# Designing an antibody Fv against YjaB

The target is the putative N-acetyltransferase YjaB from Pseudomonadota.

Target sequence: MIREYKTEDTDALIAIWDNAEPLAHPFLSDDVRNQVRRDTANIYLPNAETWVLENEGAPVGFIAMIGTEIGGLFLAPSEQGKGMGRKMVDHIVAIKGPLTVEVFKDNKIGLPFYERYGFVIIGEGVFDASGDETFKMAMPAS

Starting Fv, with heavy (HC) and light (LC) chains each numbered sequentially: VH: EVQLQQSGPELEKPGASVKISCMASGYTFTNYAMNWVKQSNGKSLEWIGNINAGNGNARYNQKFKDKATLTVDKSSSTAYMQLKSLTSEDSAVYYCARKHALILSGRGFKYWGQGTSVTVSS VL: DIVMTQSPATLSVTPGDRVSLSCRASQSLFGEPHWYQQKSHESPRLLIKYKDDSGIPSRFSGSGSGSDFTLSINSVEPEDVGVYYCQNTDVYPYTFGSGTKLEIK

In silico complex, binder last:
């Protein structure tokens, strides 16, 4: 079940983030990662349009949007490989239409996922805090 | 509360150098890049560059690469911009600015210093 | 470099008017531009609001995609006088538009 974020979800979603983020972004320093963690909890989740994936009444993933840009897509490791990431993106596409996402070039989990979903690389960027390079990806217009 | 406090106005002669400071408080200085912006004639805004406060690596708008030098002092949480070989075209207000957050939704410059006026006169 | 073209250069309005400020990028942007309001003798103020950002009046809204973007003010107030800038934050350099000056008649 996919539902809207509630403030009481924050701790559960940060736990999901804690388990998933280091696997996707092992190249980030601990200092930068800790600040991203604080920003996610205190700024991003409360202010983004965030949707929560539940399994048996418990949060197991989330997708956080700013406009039509995916700001974060995280899934508990136990829920990976079951098509749940695609289900969350499908939900947002049904609401907002074509989406964009910025993905670290070295993210060996996220980049293949977005490519298989149908996002194409349309540009490059840099994460200012670390200097790590990114791809800017978009769905083709329907 | 995030605050960026810049050094005071500068009056300089052509050919001189000036160093503007931006003292940060209310956040972990080393986790963010500091951006610098020039405002000419009270209207035109130009991004000069930014500097990663953690490792000191700077990126420059190519237009300013030979004009500006960005540095940081981690111990005082202060960013600096030096402008060299001043001309009348360098007369402007200069701002330091920080993005709202580290990731995606925080790309806008939420926090600005009060600005430092530089006047270059003959 | 991405050129951000704003129009009109000056917009004279009456309080209560609905206005739209245009920003066009020289190439399609990946994300949305950021908008700033600058009042006389002040630093620019970021106008892009998040869902719960209480610092930005609800009368301001951004829209558009690709290369054409709009900042809308659905009922102008006298305090909205100032210059409005859009900014590319997709790629370096982070270019700004030339600004639209909003005036009250």
């Amino acid at each position: 079940m996919i539902r809207e974020y509630k403030t009481e979800d924050t701790d559960a979603l940060i736990a999901i983030w804690d388990n998933a983020e280091p696997l996707a972004h092992p190249f980030l320093s601990d200092d930068v990662r800790n600040q991203v963690r604080r920003d996610t909890a205190n700024i991003y989740l409360p202010n983004a349009e965030t949707w929560v994936l539940e399994n048996e009444g418990a949060p197991v993933g989330f997708i956080a949007m700013i406009g039509t840009e995916i700001g974060g897509l995280f899934l508990a490791p136990s829920e990976q490989g079951k098509g749940m990431g695609r289900k969350m993106v499908d939900h947002i596409v049904a609401i907002k239409g074509p989406l964009t996402v910025e993905v670290f070039k070295d993210n060996k989990i996220g980049l293949p996922f977005y490519e298989r979903y149908g996002f194409v690389i349309i540009g490059e960027g840099v994460f200012d805090a670390s200097g790590d390079e990114t791809f800017k990806m978009a769905m083709p217009a329907s | 509360e995030v605050q960026l406090q810049q050094s005071g106005p500068e009056l300089e002669k052509p050919g001189a150098s000036v160093k503007i400071s931006c003292m940060a408080s209310g956040y972990t200085f080393t986790n963010y890049a500091m951006n610098w912006v020039k405002q000419s004639n009270g209207k035109s805004l130009e991004w000069i560059g930014n500097i990663n406060a953690g490792n000191g690596n700077a990126r420059y708008n190519q237009k300013f690469k030979d004009k500006a030098t960005l540095t940081v002092d981690k111990s005082s949480s202060t960013a600096y911009m030096q402008l060299k070989s001043l001309t009348s075209e360098d007369s402007a207000v200069y701002y330091c600015a920080r993005k709202h957050a580290l990731i995606l939704s925080g790309r806008g410059f939420k926090y600005w210093g009060q600005g430092t006026s530089v006047t270059v006169s003959s | 470099d991405i050129v951000m073209t704003q129009s009109p250069a000056t917009l004279s309005v009456t309080p209560g008017d609905r206005v739209s400020l245009s920003c066009r990028a020289s190439q399609s942007l990946f994300g949305e531009p950021h908008w700033y309001q600058q009042k006389s003798h002040e630093s620019p103020r970021l106008l892009i609001k998040y869902k719960d950002d209480s610092g930005i009046p609800s009368r301001f809204s951004g829209s558009g995609s690709g290369s054409d973007f709009t900042l809308s003010i659905n009922s102008v107030e006298p305090e909205d006088v100032g210059v409005y800038y859009c900014q590319n934050t997709d790629v370096y350099p982070y270019t700004f538009g030339s600004g639209t000056k909003l005036e009250i008649k």

All structures and binding outcomes here come from computational prediction, not from measurement.

## CDR-H3 and the light-chain loops

The first mutant combines HC L102->K and HC R107->E, both in CDR-H3. HC L102 rests against target Q35, V36, F127 and A129, and its backbone hydrogen-bonds to D39 (residues without a chain label are the target's). HC R107 forms salt bridges with E69 and E102. The predicted effect on binding is severely detrimental, and no reliable pose emerges. Either replacement could be responsible: one puts a charge in a largely nonpolar site, and the other sets an acid against acids. The starting design remains the baseline.

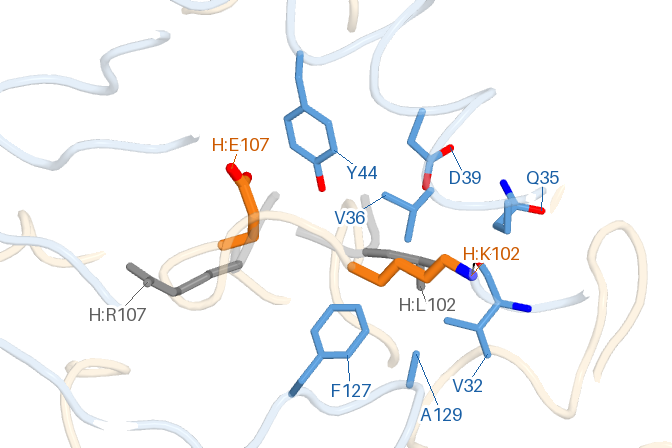
HC L102->K and HC R107->E, with old side chains in gray, new ones in orange, and target residues including Q35, V36 and F127 in blue. The close-ups each come from a single predicted structure, whose polar contacts are dashed; the text counts only contacts that most of the models share.

HC K99->R changes a CDR-H3 lysine that forms a salt bridge with D128. The modelled interaction benefits, and this mutant becomes the baseline. Arginine keeps the bridge, while HC N31 gains contact with D31 and HC I103 with D39. The broad guanidinium group may hold the carboxylate in a geometry that seats the nearby loops better.

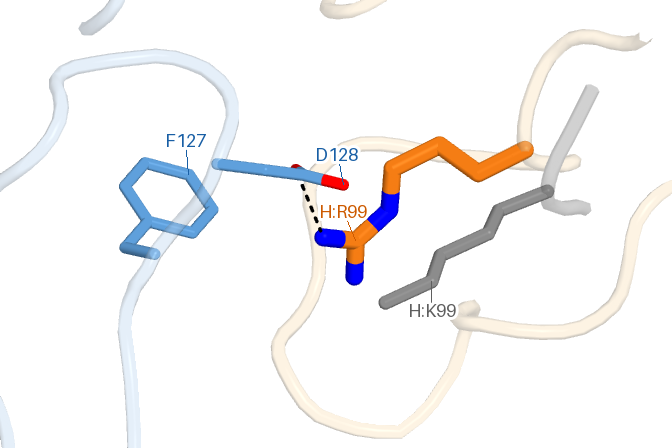
HC K99->R beside target F127 and D128.

HC K110->D reverses a CDR-H3 charge that has no lasting contact with the target. This mutant should bind far less avidly than the baseline, and it cannot be placed with confidence. Direct contacts offer no explanation, although aspartate might disturb the loop or be repelled by the acidic target surface.

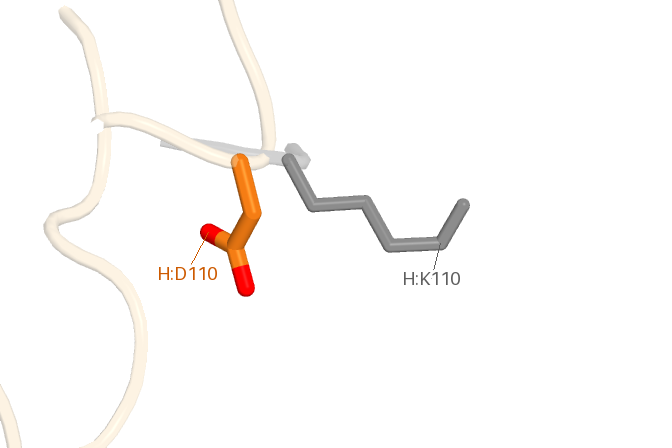
HC K110->D, with no target residue near enough to draw.

Next, LC F30->K is paired with LC V91->A. In CDR-L1, LC F30 lies across E69, T100, V101, E102, I122 and K136, while LC V91 in CDR-L3 only grazes K136. The variant performs worse than the baseline in the prediction. The lysine forms salt bridges with E69 and E102 and a backbone hydrogen bond to T100, but leaves V101 and I122. The alanine still grazes K136, and HC I103 loses D39. Exposed ion pairs may be a poor exchange for aromatic packing, though the alanine could also contribute.

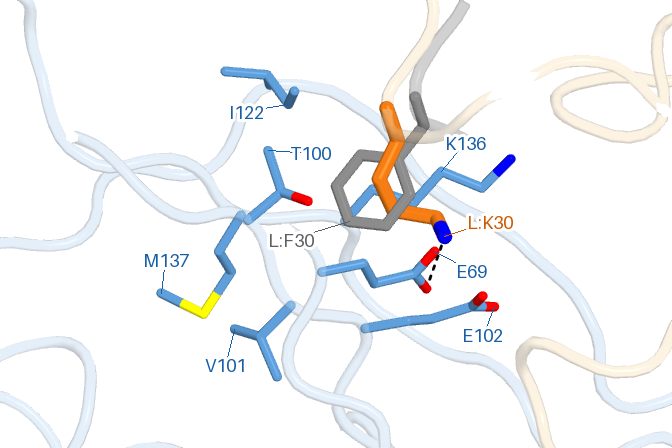
LC F30->K among target E69, T100, V101, E102, I122 and K136.

HC A101->K lengthens a small CDR-H3 residue that sits against D39. The computed effect on binding is strongly unfavorable. The lysine meets I43 instead of pairing with D39, and the pose shifts. LC F30 reaches A138, but HC N31 loses D31 and HC Y32 loses Q35. There is probably too little room here for a long side chain, even with an acid nearby.

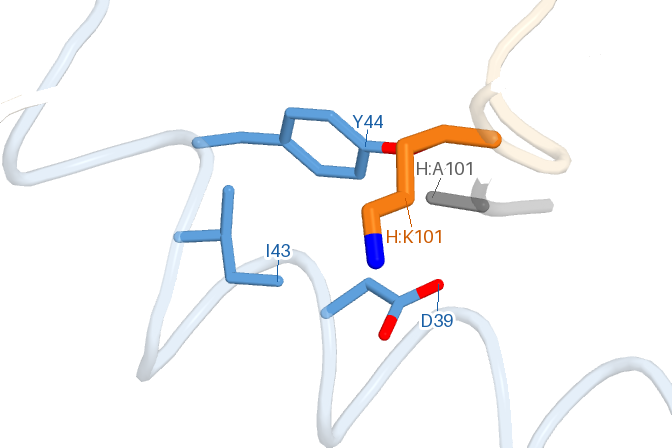
HC A101->K near target D39, I43 and Y44.

HC S105->P replaces a CDR-H3 serine that only brushes Y44 and I66. The interaction is predicted to benefit, and proline joins the baseline. Its ring settles against I43 and Y44, while HC I103 gains V36 and T40 and HC L104 gains Y44. Contacts from HC L104 to F127 and from LC Y50 to I43 are lost. Proline supplies nonpolar surface and restricts the backbone, so it may hold the loop in a shape that fits the target's helical residues.

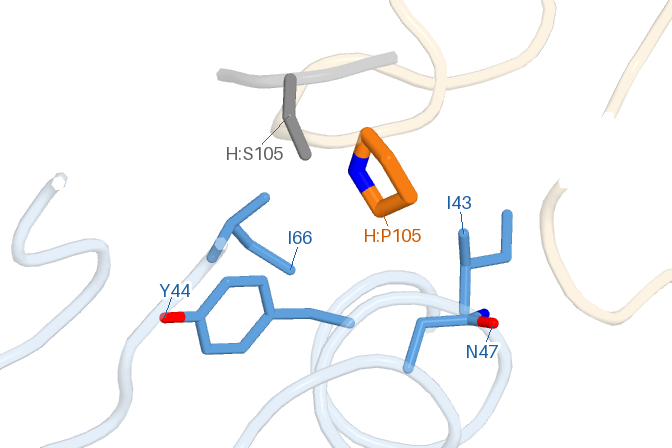
HC S105->P near target I43, Y44, N47 and I66, with the old binder laid onto the new pose.

## CDR-H1, CDR-L1 and CDR-L2

HC N31->F alters a CDR-H1 asparagine that touches D31 and V32 and hydrogen-bonds to the D31 backbone. The mutant is expected to bind less avidly than the baseline. Phenylalanine extends to Q35 and A129, with a backbone hydrogen bond to the latter, and HC L104 gains I66. However, HC Y32 loses Q35 and HC A33 loses D128. The ring seems to make its contacts by displacing its neighbors.

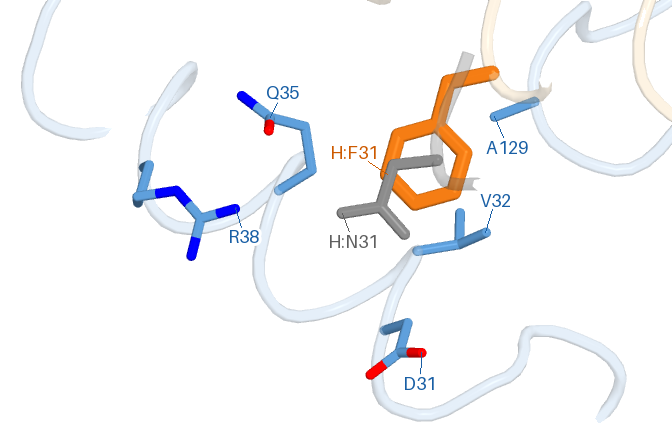
HC N31->F beside target D31, V32, Q35 and A129.

HC A33->V enlarges the CDR-H1 alanine that rests against D128. The variant's predicted performance falls below the baseline. Valine still touches D128, and HC N31 loses its hydrogen bond to the D31 backbone. So small a change in contacts explains little, but a branched side chain may crowd this spot.

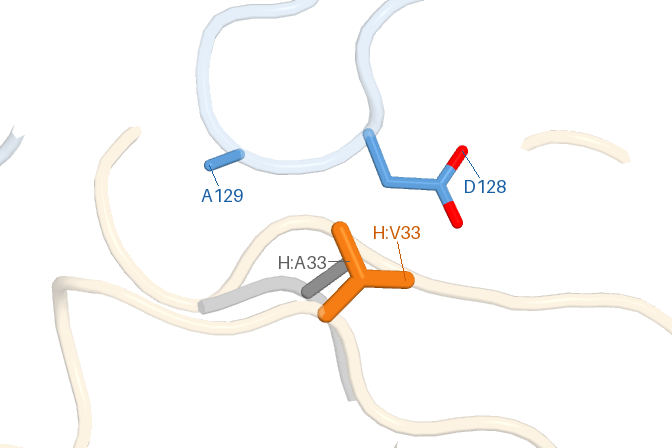
HC A33->V next to target D128 and A129.

LC F30->Y comes with LC K51->E. The phenylalanine now contacts E69, T100, V101, I122, K136 and M137, and LC K51 in CDR-L2 makes a backbone hydrogen bond to N47. The modelled effect is highly detrimental. Tyrosine retains only I122 and K136, while glutamate preserves the bond to N47. The hydroxyl may prevent the ring from seating, or the added negative charge may suit this acidic target poorly. This mutant cannot separate the two.

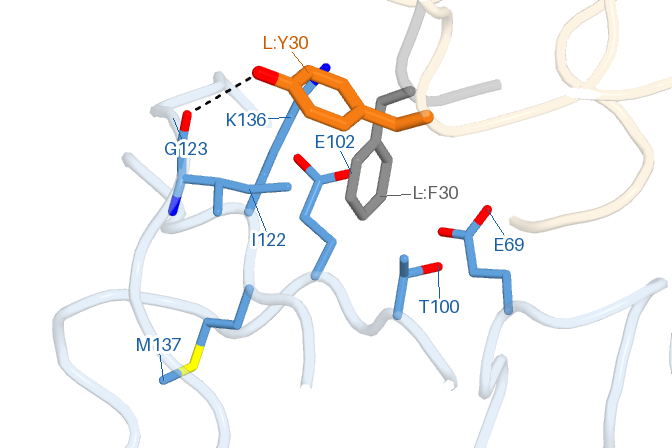
LC F30->Y with target E69, T100, I122, K136 and M137.

## The surfaces around target Y44 and D128

HC I103->L swaps one isomer for another at a CDR-H3 position touching V36, D39, T40 and Y44. The computed interaction suffers. Leucine keeps V36 and Y44 but releases D39 and T40. HC L104 trades Y44 for E102, and HC P105 loses I43. Hydrophobicity is nearly unchanged, so the branching of isoleucine probably matters to the fit.

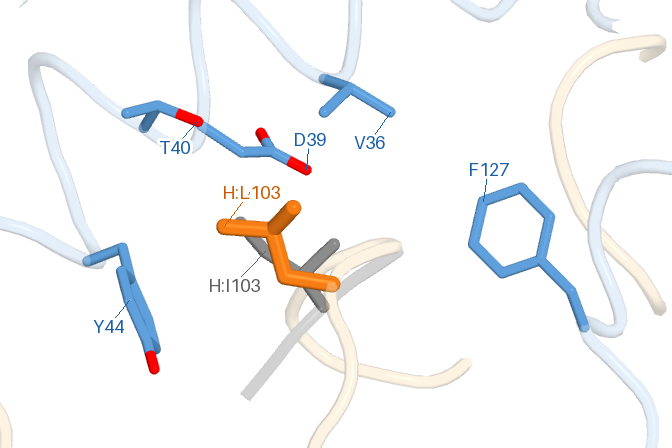
HC I103->L among target V36, D39, T40 and Y44.

HC L104->M is combined with LC Y92->H. The leucine contacts Y44 and E69, while the CDR-L3 tyrosine touches V126 and hydrogen-bonds to D128. This mutant should bind more avidly than the baseline, and both replacements are carried forward. Methionine adds I66, and histidine preserves the tyrosine's contacts. HC N50 gains a hydrogen bond to D128, HC R59 gains one to the G131 backbone, and LC Y50 regains I43, although HC N31 loses its bond to D31. Flexible methionine may fill its site better, and the smaller histidine may let CDR-H2 approach, but neither can be credited alone.

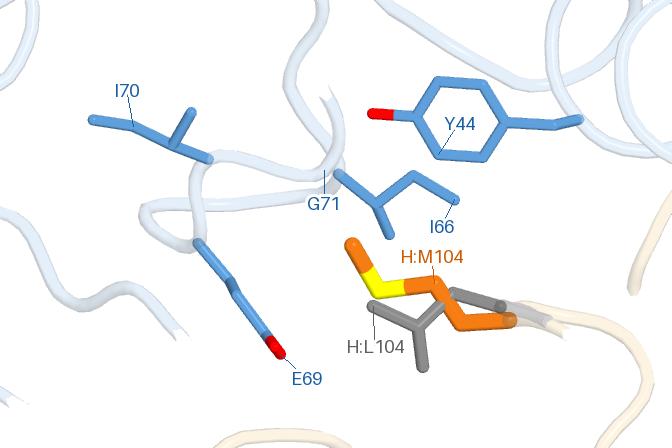
HC L104->M near target Y44, I66 and E69.

HC P105->S restores the original serine, together with LC V91->G. The proline contacts I43, Y44, N47 and I66, and the valine rests against K136. The variant is predicted to perform worse than the baseline. Serine keeps only I66, and glycine has no steady partner. LC F30 gains E102, but HC R99 loses its salt bridge, HC R59 loses G131 and HC I103 loses T40. This agrees with proline organizing CDR-H3, although glycine may loosen CDR-L3 as well.

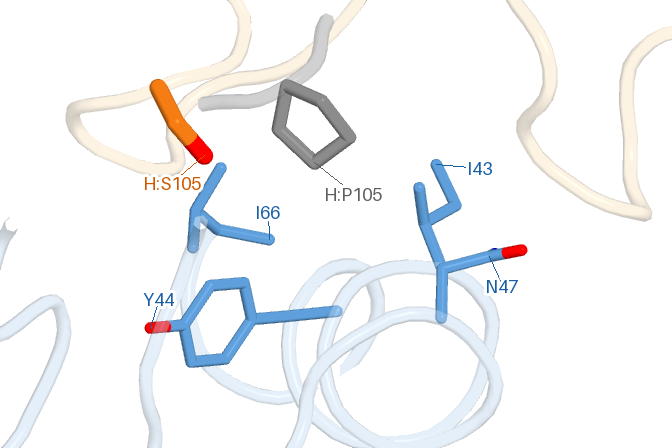
HC P105->S beside target I43, Y44, N47 and I66.

The next mutant carries HC N50->H and HC G106->F. The CDR-H2 asparagine hydrogen-bonds to D128, and the CDR-H3 glycine just skims I43. The expected effect on binding is unfavorable. Histidine touches D128 without the hydrogen bond. Phenylalanine reaches I43, Y44 and I66, and LC Y50 gains I66, but HC A33 loses D128, HC R59 loses G131 and HC I103 loses T40. The missing bond, the added bulk or both may outweigh the new packing.

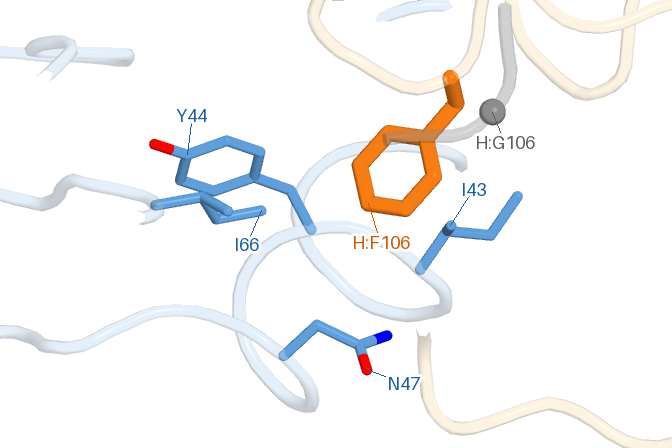
HC G106->F near target I43, Y44, N47 and I66.

HC N50->G removes the same D128-binding side chain, this time with no other replacement. The predicted interaction suffers. Glycine makes no sustained contact, and LC Y50 loses I43. Both substitutes tried here give up the hydrogen bond, which suggests that the asparagine amide helps hold D128.

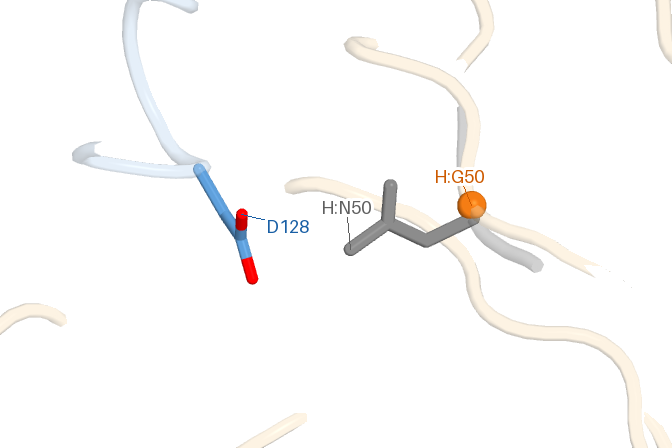
HC N50->G near target D128.

HC M104->E is joined by HC R107->P. The methionine lies against Y44, I66 and E69, and the arginine forms a salt bridge with E102. The mutant should bind less avidly than the baseline. Glutamate only grazes I43 and Y44, and proline has no stable contact. HC Y32 loses its bond to Q35, HC R99 its salt bridge and HC P105 its contact with I43. Placing an acid near E69 and removing the partner of E102 are both plausible costs.

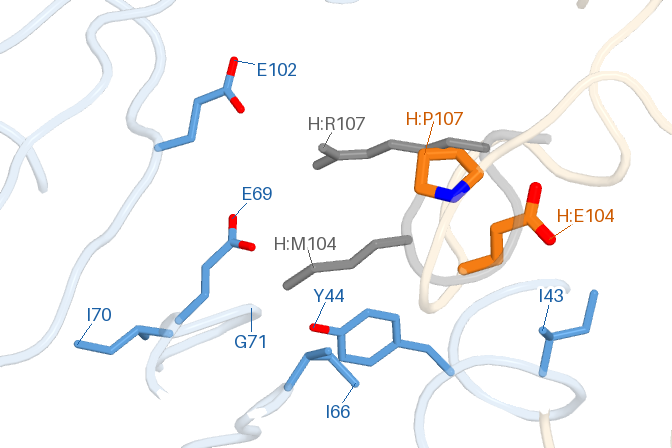
HC M104->E and HC R107->P with target Y44, I66, E69 and E102.

HC I103->Q puts a polar amide where isoleucine meets V36, D39, T40 and Y44. In the prediction, the variant performs far worse than the baseline. Glutamine keeps only Y44, adding a backbone hydrogen bond to it. HC M104 loses Y44, and both HC P105 and LC Y50 lose I43. New contacts from HC N31 to Q35, HC A101 to I43 and HC R107 to E69 do not compensate. Taken with the leucine mutant, this suggests that the site needs both nonpolar character and the right shape.

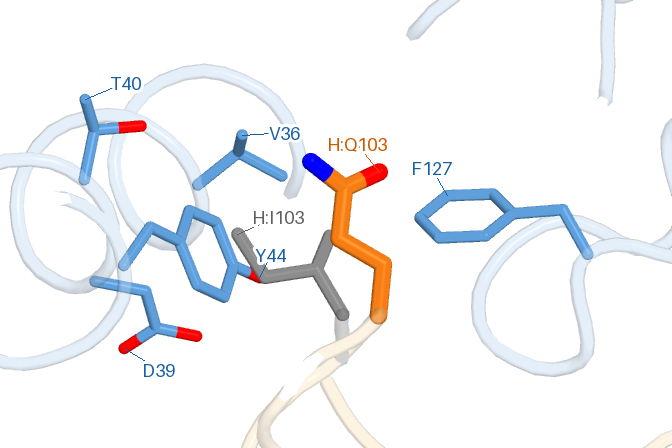
HC I103->Q among target V36, D39, T40 and Y44.

## What YjaB wants from a binder

The best design carries HC K99->R, HC L104->M, HC S105->P and LC Y92->H. It has a confidently modelled interface and is predicted to bind far better than the starting Fv.

Final sequence: VH: EVQLQQSGPELEKPGASVKISCMASGYTFTNYAMNWVKQSNGKSLEWIGNINAGNGNARYNQKFKDKATLTVDKSSSTAYMQLKSLTSEDSAVYYCARRHALIMPGRGFKYWGQGTSVTVSS VL: DIVMTQSPATLSVTPGDRVSLSCRASQSLFGEPHWYQQKSHESPRLLIKYKDDSGIPSRFSGSGSGSDFTLSINSVEPEDVGVYYCQNTDVHPYTFGSGTKLEIK

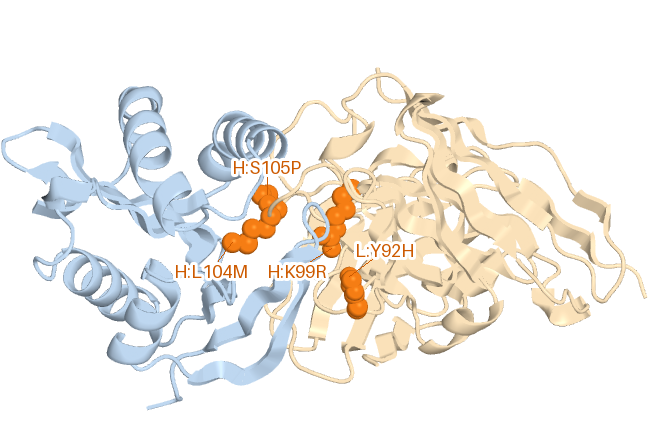
The final complex, with the target in pale blue, the binder in pale orange, and side chains that differ from the start as orange spheres.

The predictions favor a closely fitted, nonpolar CDR-H3: leucine at HC 102 against V36 and F127, isoleucine at HC 103 between V36 and Y44, and proline at HC 105 against I43 and Y44. Methionine at HC 104 and phenylalanine at LC 30 extend the packing onto the target's strands, though the evidence for both comes from paired replacements.

Around D128, the predictions favor arginine at HC 99 and asparagine at HC 50, supported by hydrogen bonds from LC H92 and LC Y94. HC R107 supplies a positive partner for E102, and HC Y32 hydrogen-bonds to Q35.

They disfavor larger side chains at HC 31, HC 33 and HC 101, and a polar or differently branched one at HC 103. Every mutant that adds an acid is predicted to bind less well, although only HC K110->D tests this alone. New contacts tend not to pay when they come at the expense of those that already seat the loops.